A tryptophan, the largest of the amino acids, sits in a helix on one face of a winged helix-turn-helix transcriptional regulator from Streptomyces. That protein is our target, and the binder is a nanobody of 117 residues. All structures here are computed, and each outcome comes from comparing modelled interfaces, with nothing measured at the bench.

Target sequence: MARIRLDEGDGATCGVAAAISVIDGKWKTTLLWMLESGPHRPGELRRKVRGISEKVLTQALREMERDGLVHRETHDVVPPKTVYSLTESGLALSLMLAPLSDWGHGHLDRLAEERAAS

Starting nanobody: QVQLQESGGGLVQPGGSLRLSCAASGSISSANTLGWYRQAPGKQRELVAAIVSGSRTYYADSVKGRFTISRDNAKNTVYLQMNSLKPEDTAVYYCTARYSGFEPGYWGQGTQVTVSS

Computed backbone of the complex, before any changes:
């Protein structure tokens, strides 16, 4: 499957493709949902998102920060305390995913019904 | 299981105001997200306003400064105060509550708002 190229210069950038590009991967949508409830330290996120490694979590959060979805705040205490929260843009994207998730659940239900009927 | 019921919609002239209410059959104090969406005919449903984690608010750019979302936990009710209404605000308005990011949210049946001379 060909990857969508946002820099191809055909005079249009598809907004859906742009949105998908910032949540691409296994963990970013889950992290968005977790951060909707408020600021989290990386250790809290790691405990709530079962199966994510510290390395993968750190990389995902840095990518989300680069894409403007999360804000990283580090407090000058000993040991240093890092907290992540959603930016306004990240919050908007996370909230817009709710209807899409509802569609997805319905789609999975339809597929399960078709499989049971066969 | 939570049921949501919107009310307060209707016909209003441009520049007018309406307050929408969304009564919940269960506690809204534990909801992670309380929100209002709207859908005009032939258009996709769009996010209008939300309260997240009990206090953080979000507003779409098209409604900032005109709409205010609020909640009354004692009454299990979410409100949308809509001021300076424009014809572009004409839509069915839906209330939503989400208690977990891993489960589908709850939605009301919607209330019609029509802004017309």

Residues are numbered sequentially along each chain, without an antibody scheme. In the starting model, the nanobody's CDR1 meets target Glu36 and Ser37, its CDR2 and framework lie along the helix bearing target Leu91 and Leu95, and its CDR3 reaches target Asp102 and His105. Each candidate carries one replacement in the binder and is compared with the parent, the best design so far.

Y58F is predicted to make the nanobody bind no differently, so the parent stays. Tyr58, in CDR2, rests against target Glu88, Ala92 and Leu95. Phenylalanine lacks the hydroxyl and loses touch with Glu88 but keeps the nonpolar contacts, which suggests that the ring does the useful work.

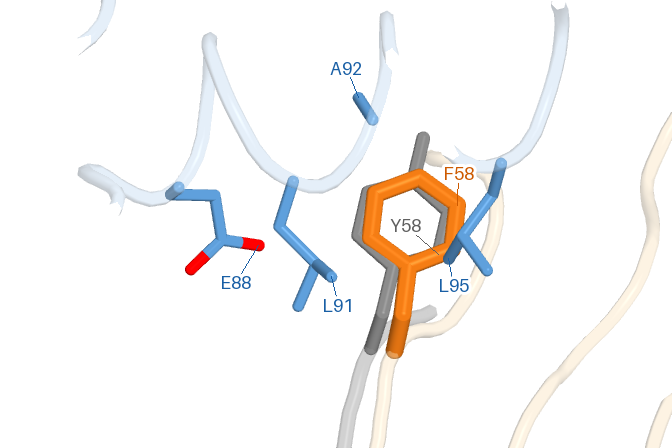
Y58F beside target Glu88, Leu91, Ala92 and Leu95, with the old side chain gray, the new one orange and target residues blue, as in all close-ups. Throughout, dashed lines are the polar contacts of just the one model drawn; the discussion ignores those that don't recur across predictions.

Under V52Q, predicted affinity holds steady, and valine is retained. In CDR2, Val52 touches target Glu36, Leu91 and Leu95. Glutamine keeps Leu91, gives up Leu95 and hydrogen-bonds to the Glu36 backbone, while binder Ser53 loses its own bond to that backbone. The gains and losses appear to cancel.

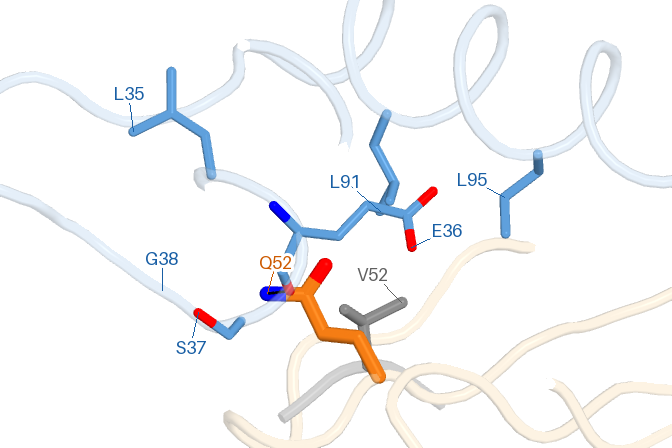
V52Q with target Leu35, Glu36, Ser37, Gly38, Leu91 and Leu95.

What A50K does to modelled binding is weaken it, and the candidate is dropped. The methyl group of Ala50, in CDR2, sits against target Leu95. With lysine the complex cannot be placed reliably, so there are no new contacts to read. A long, charged side chain plausibly fits poorly in this nonpolar spot.

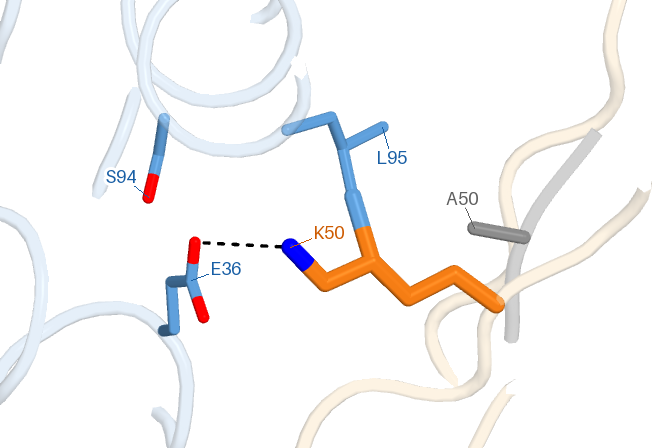
A50K with target Glu36, Ser94 and Leu95.

With Y59F in place, predicted binding is about the same as for the parent, which stands. Either ring at this CDR2 position only grazes target Glu88. Elsewhere, hydrogen bonds from binder Thr33 to target Glu36 and from binder Ser53 to the target Ser37 backbone disappear at no evident cost.

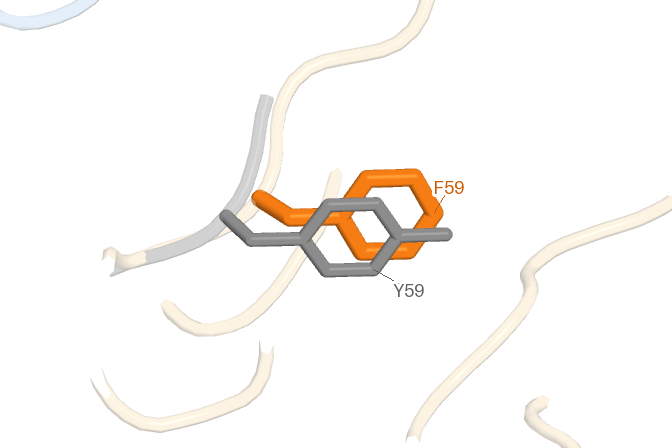
Y59F, with no target residue near enough to be drawn.

S53G leaves the nanobody binding no differently in the model and is not adopted. Ser53, in CDR2, hydrogen-bonds to the target backbone at Glu36, Ser37 and Gly38, whereas glycine merely brushes Glu36 and Ser37. Polar groups at a surface can also bond to water, which may be why these bonds seem worth so little.

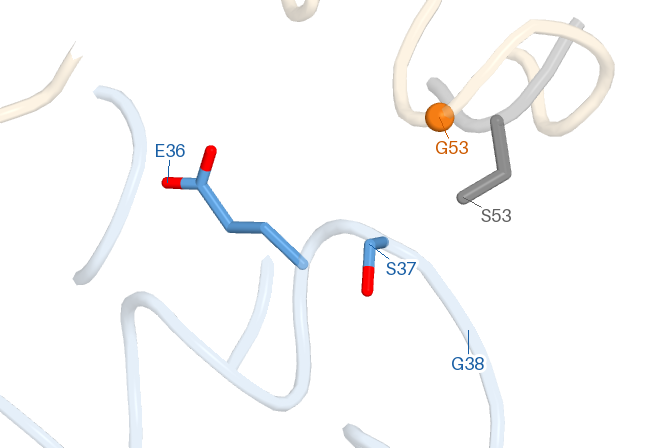
S53G with target Glu36, Ser37 and Gly38.

Under G101I, predicted affinity goes up, and this candidate becomes the parent. Gly101, in CDR3, hardly reaches the target's tryptophan, Trp33. Isoleucine lies against it, and its backbone hydrogen-bonds to target His105, although binder Ser53 loses its bond to the Ser37 backbone. Covering a broad aromatic ring with a nonpolar side chain is a likely source of the gain.

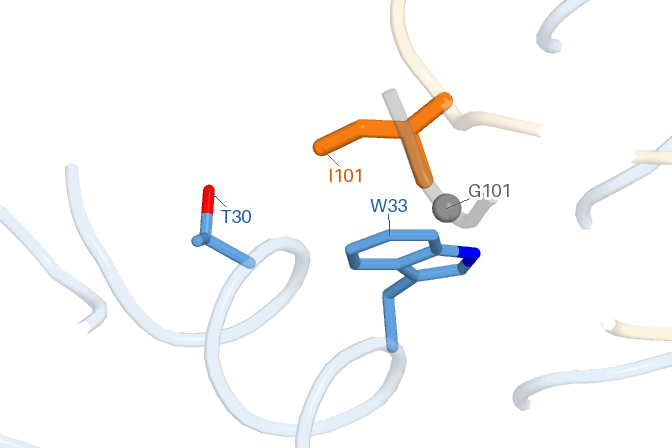
G101I with target Thr30 and Trp33.

What N32G does to predicted binding is leave it as is, so asparagine stays. Asn32, in CDR1, hydrogen-bonds to target Glu36, while glycine makes no lasting contact. The asparagine's bond apparently contributes little.

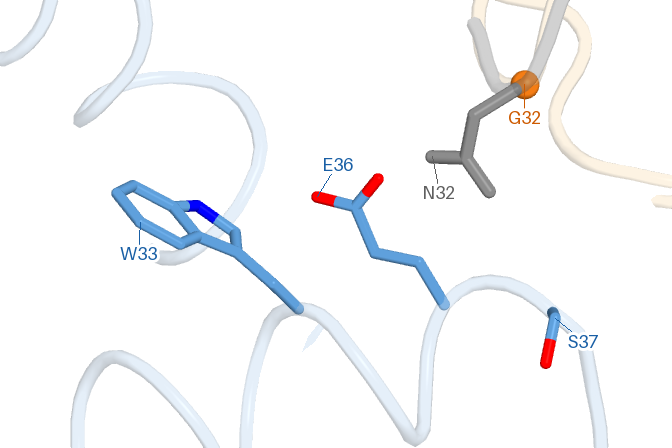
N32G with target Trp33, Glu36 and Ser37.

With N32Q in place, modelled binding is stronger than for the parent, and the replacement is carried forward alongside G101I. Glutamine has the same amide as asparagine on a chain one carbon longer. In place of the bond to target Glu36, it hydrogen-bonds to the backbone of target Trp33 and nestles against that residue. The extra reach probably makes this possible.

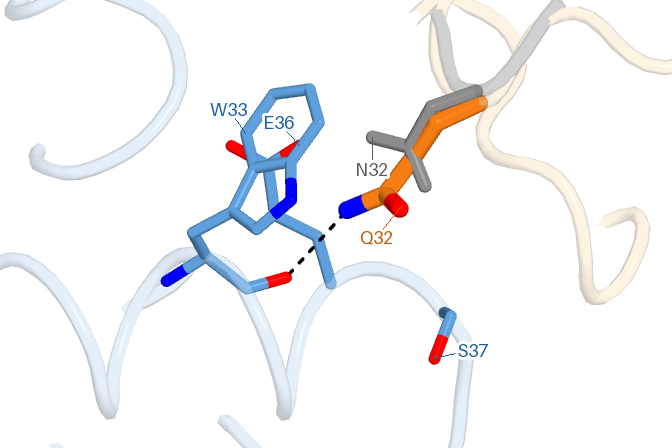
N32Q with target Trp33, Glu36 and Ser37.

I101V is predicted to make the nanobody bind worse, so isoleucine remains. Valine, one carbon smaller, still touches target Trp33, but the backbone bond to target His105 is gone. The neighbors shift too: binder Gln32 no longer rests against Trp33, and binder Arg98 leaves target Ala98 and trades its salt bridge with target Asp102 for one with Glu36. The larger side chain may help hold this whole cluster in position.

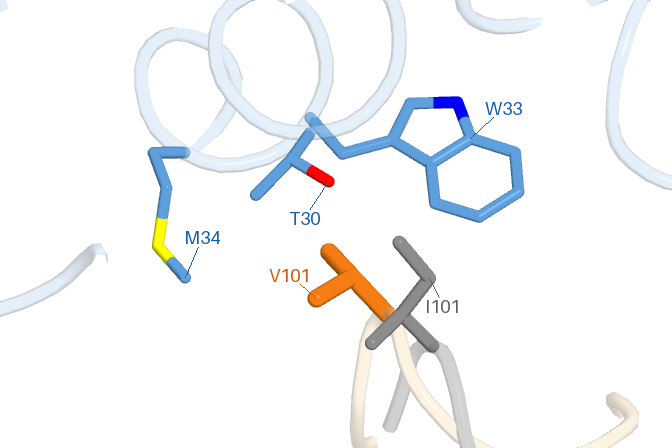
I101V with target Thr30, Trp33 and Met34.

Under R98S, predicted affinity goes down sharply, and the parent is kept. Arg98, in CDR3, lies against target Trp33 and Ala98 and forms a salt bridge with target Asp102. Serine scarcely reaches Trp33, and binder Arg56 also loses a hydrogen bond to the target Thr87 backbone. Length and charge vanish together here, so we cannot apportion the loss between them.

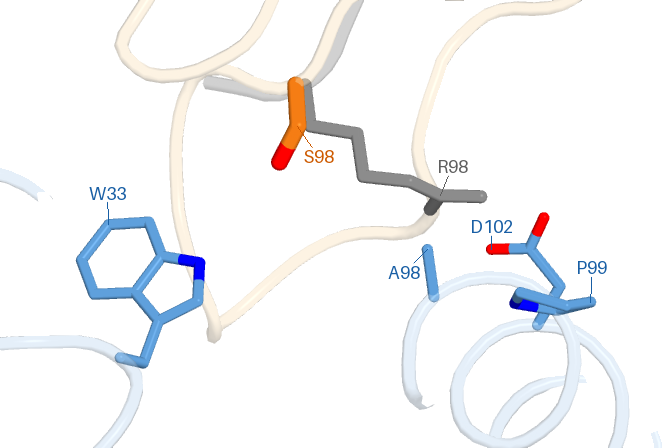
R98S with target Trp33, Ala98, Pro99 and Asp102.

What G54R does to computed binding is weaken it, and glycine stays. Neither residue at this CDR2 position holds a steady contact with the target. Binder Val52 even gains contact with target Leu95, and binder Ser53 a bond to the target Ser37 backbone, so the contacts do not explain the result. The loop may need glycine's backbone freedom.

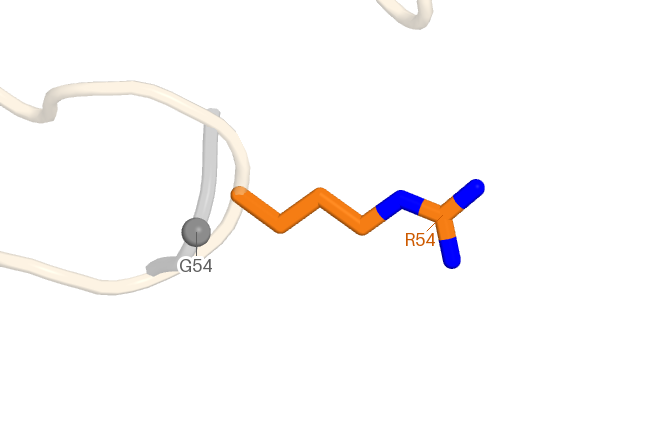
G54R, with the old binder laid onto the new pose and no target residue near enough to be drawn.

With Q32M in place, predicted binding is weaker than for the parent, which is retained. Methionine is about as long as glutamine but has no amide. Both the hydrogen bond and the packing at target Trp33 are lost, as is binder Arg56's bond to the target Thr87 backbone. Length alone does not seem to be enough.

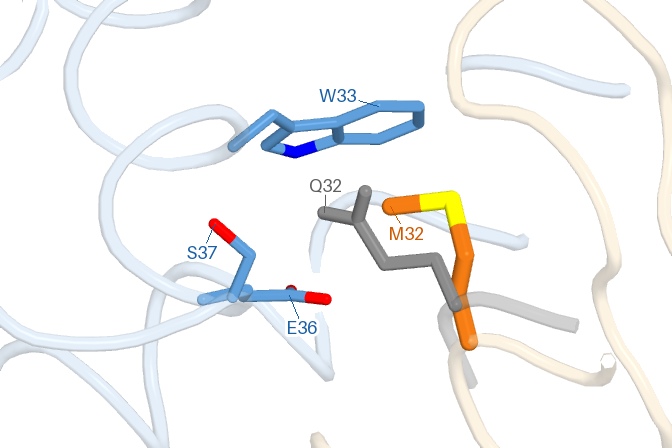
Q32M with target Trp33, Glu36 and Ser37.

Q32T makes the nanobody bind far worse in the model and is discarded. Threonine can hydrogen-bond, but it is short and branched, and it keeps none of glutamine's hold on target Trp33. Binder Arg56 again loses its bond to target Thr87. Polarity without reach seems insufficient too, though the contacts do not show why threonine costs more than methionine.

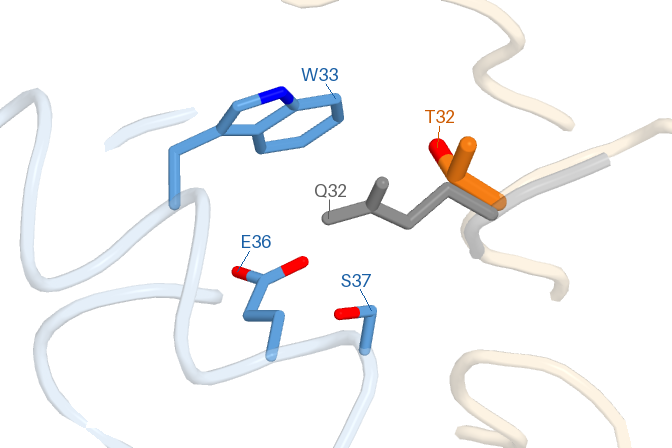
Q32T with target Trp33, Glu36 and Ser37.

Under T33E, predicted affinity goes up sharply, and the new parent is N32Q+T33E+G101I. Binder Thr33, in CDR1, hydrogen-bonds to target Glu36. Glutamate instead fits against target Trp33, Glu36 and Leu95. Binder Gly54 gains a backbone-to-backbone bond with Glu36 and binder Tyr58 reaches target Met96, while binder Tyr37 leaves target Pro99 and Arg56 loses its bond to Thr87. Notice that the new carboxylate sits near the like charge of Glu36, which should be unfavorable. The added packing and the resettled interface presumably outweigh that repulsion.

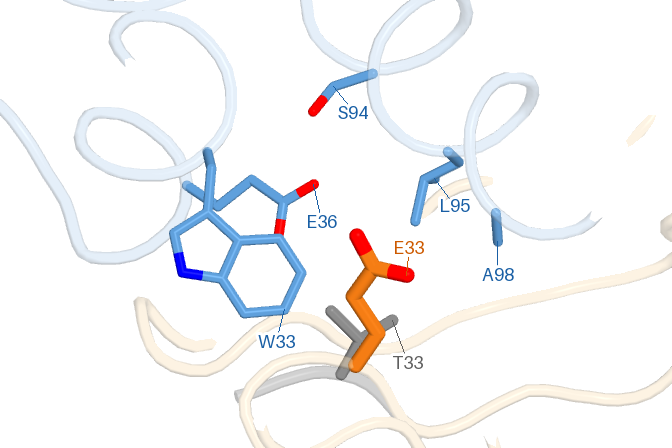
T33E with target Trp33, Glu36, Ser94, Leu95 and Ala98.

What I101K does to predicted binding is leave it as is, so isoleucine is kept. Lysine lies against target Trp33 and also Thr30, though the backbone bond to target His105 goes, as does the bond from binder Trp107 to target Asp102. Its long hydrocarbon stem can plausibly stand in for isoleucine. Taken with glycine and valine, this suggests that sufficient side-chain bulk matters more here than the backbone bond.

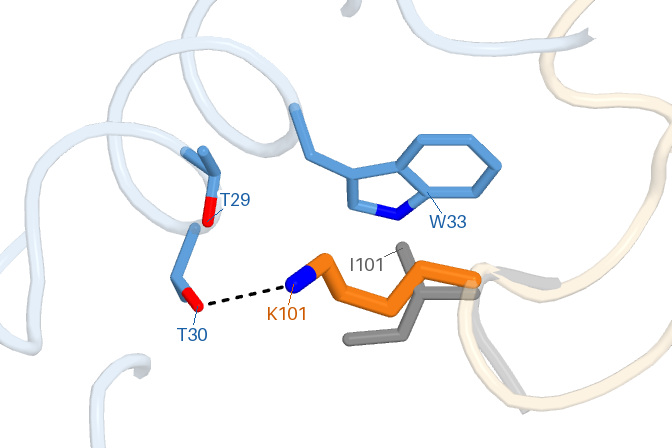
I101K with target Thr29, Thr30 and Trp33.

With Q32M in place, now alongside binder Glu33, modelled binding is far weaker than for the parent, and glutamine stays. In this parent Gln32 touches target Trp33, bonds to its backbone and also bonds to target Glu36. Methionine keeps the touch but makes neither bond, and binder Glu33 and Arg98 both lose contact with Trp33. The amide may therefore help position its neighbors around the ring.

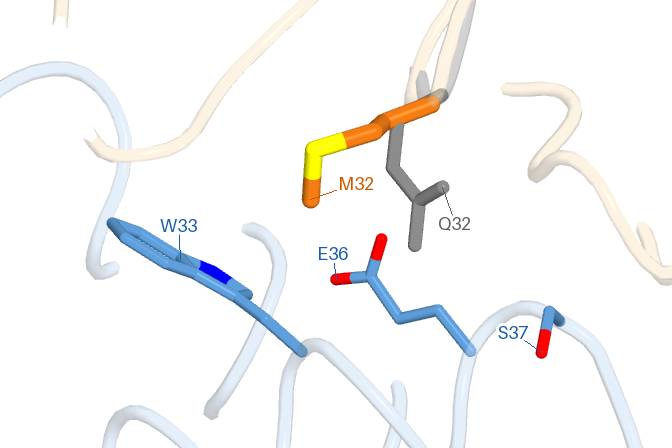
Q32M in the Glu33 nanobody, with target Trp33, Glu36 and Ser37.

G105K is predicted to make the nanobody bind far worse and is set aside. The backbone of Gly105, in CDR3, hydrogen-bonds to target Asp102. Lysine might look like a natural partner for that acid, but the candidate yields no dependable model of the complex. Possibly there is no room for a side chain, or the loop needs a shape that glycine allows.

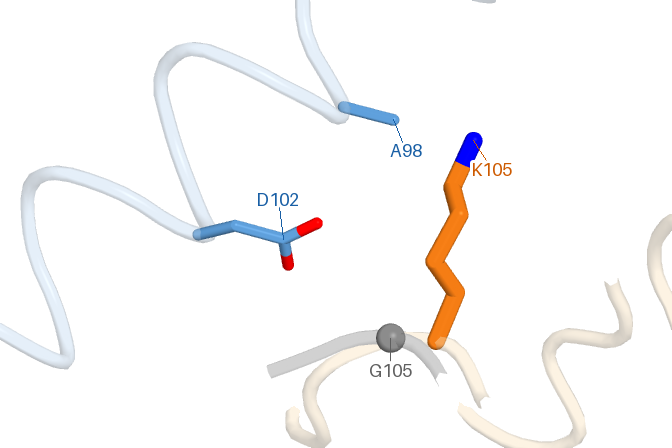
G105K with target Ala98 and Asp102.

The best design overall is N32Q+T33E+G101I. It is predicted to bind far better than the starting nanobody, and its interface is modelled with confidence.

Final nanobody: QVQLQESGGGLVQPGGSLRLSCAASGSISSAQELGWYRQAPGKQRELVAAIVSGSRTYYADSVKGRFTISRDNAKNTVYLQMNSLKPEDTAVYYCTARYSIFEPGYWGQGTQVTVSS

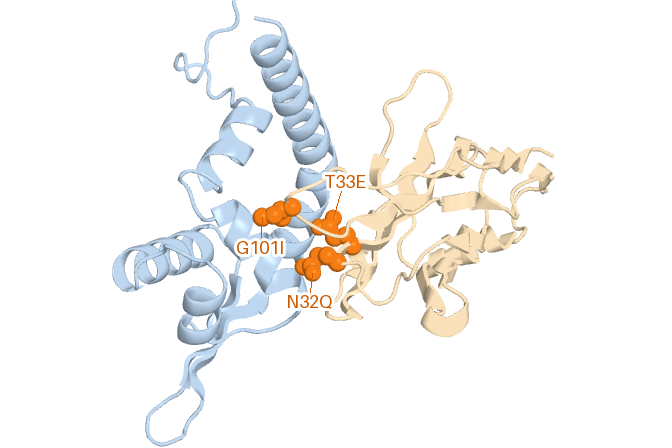
The whole final complex, with the target pale blue, the binder pale orange and the side chains that differ from the start shown as orange spheres.

What the predictions favor, above all, is a binder that surrounds target Trp33. That calls for a long amide at binder position 32, where glutamine beats asparagine, methionine and threonine, and for glutamate over threonine at 33, probably for its reach. Position 101 wants bulk, which isoleucine or lysine supplies. Position 98 favors arginine, which in the final model lies against target Trp33 and Ala98 without its earlier salt bridge.

The nonpolar stretch of target Leu91, Ala92, Leu95 and Met96 is covered by binder Leu47, Ala50, Val52, Arg56 and Tyr58. Here the predictions favor keeping position 50 small and uncharged, and they accept either tyrosine or phenylalanine at 58. Positions 52, 53 and 59 tolerate the replacements tried. The things to avoid are shortening the side chains around Trp33, removing the amide at 32, and putting long, positively charged residues in place of binder Ala50, Gly54 or Gly105.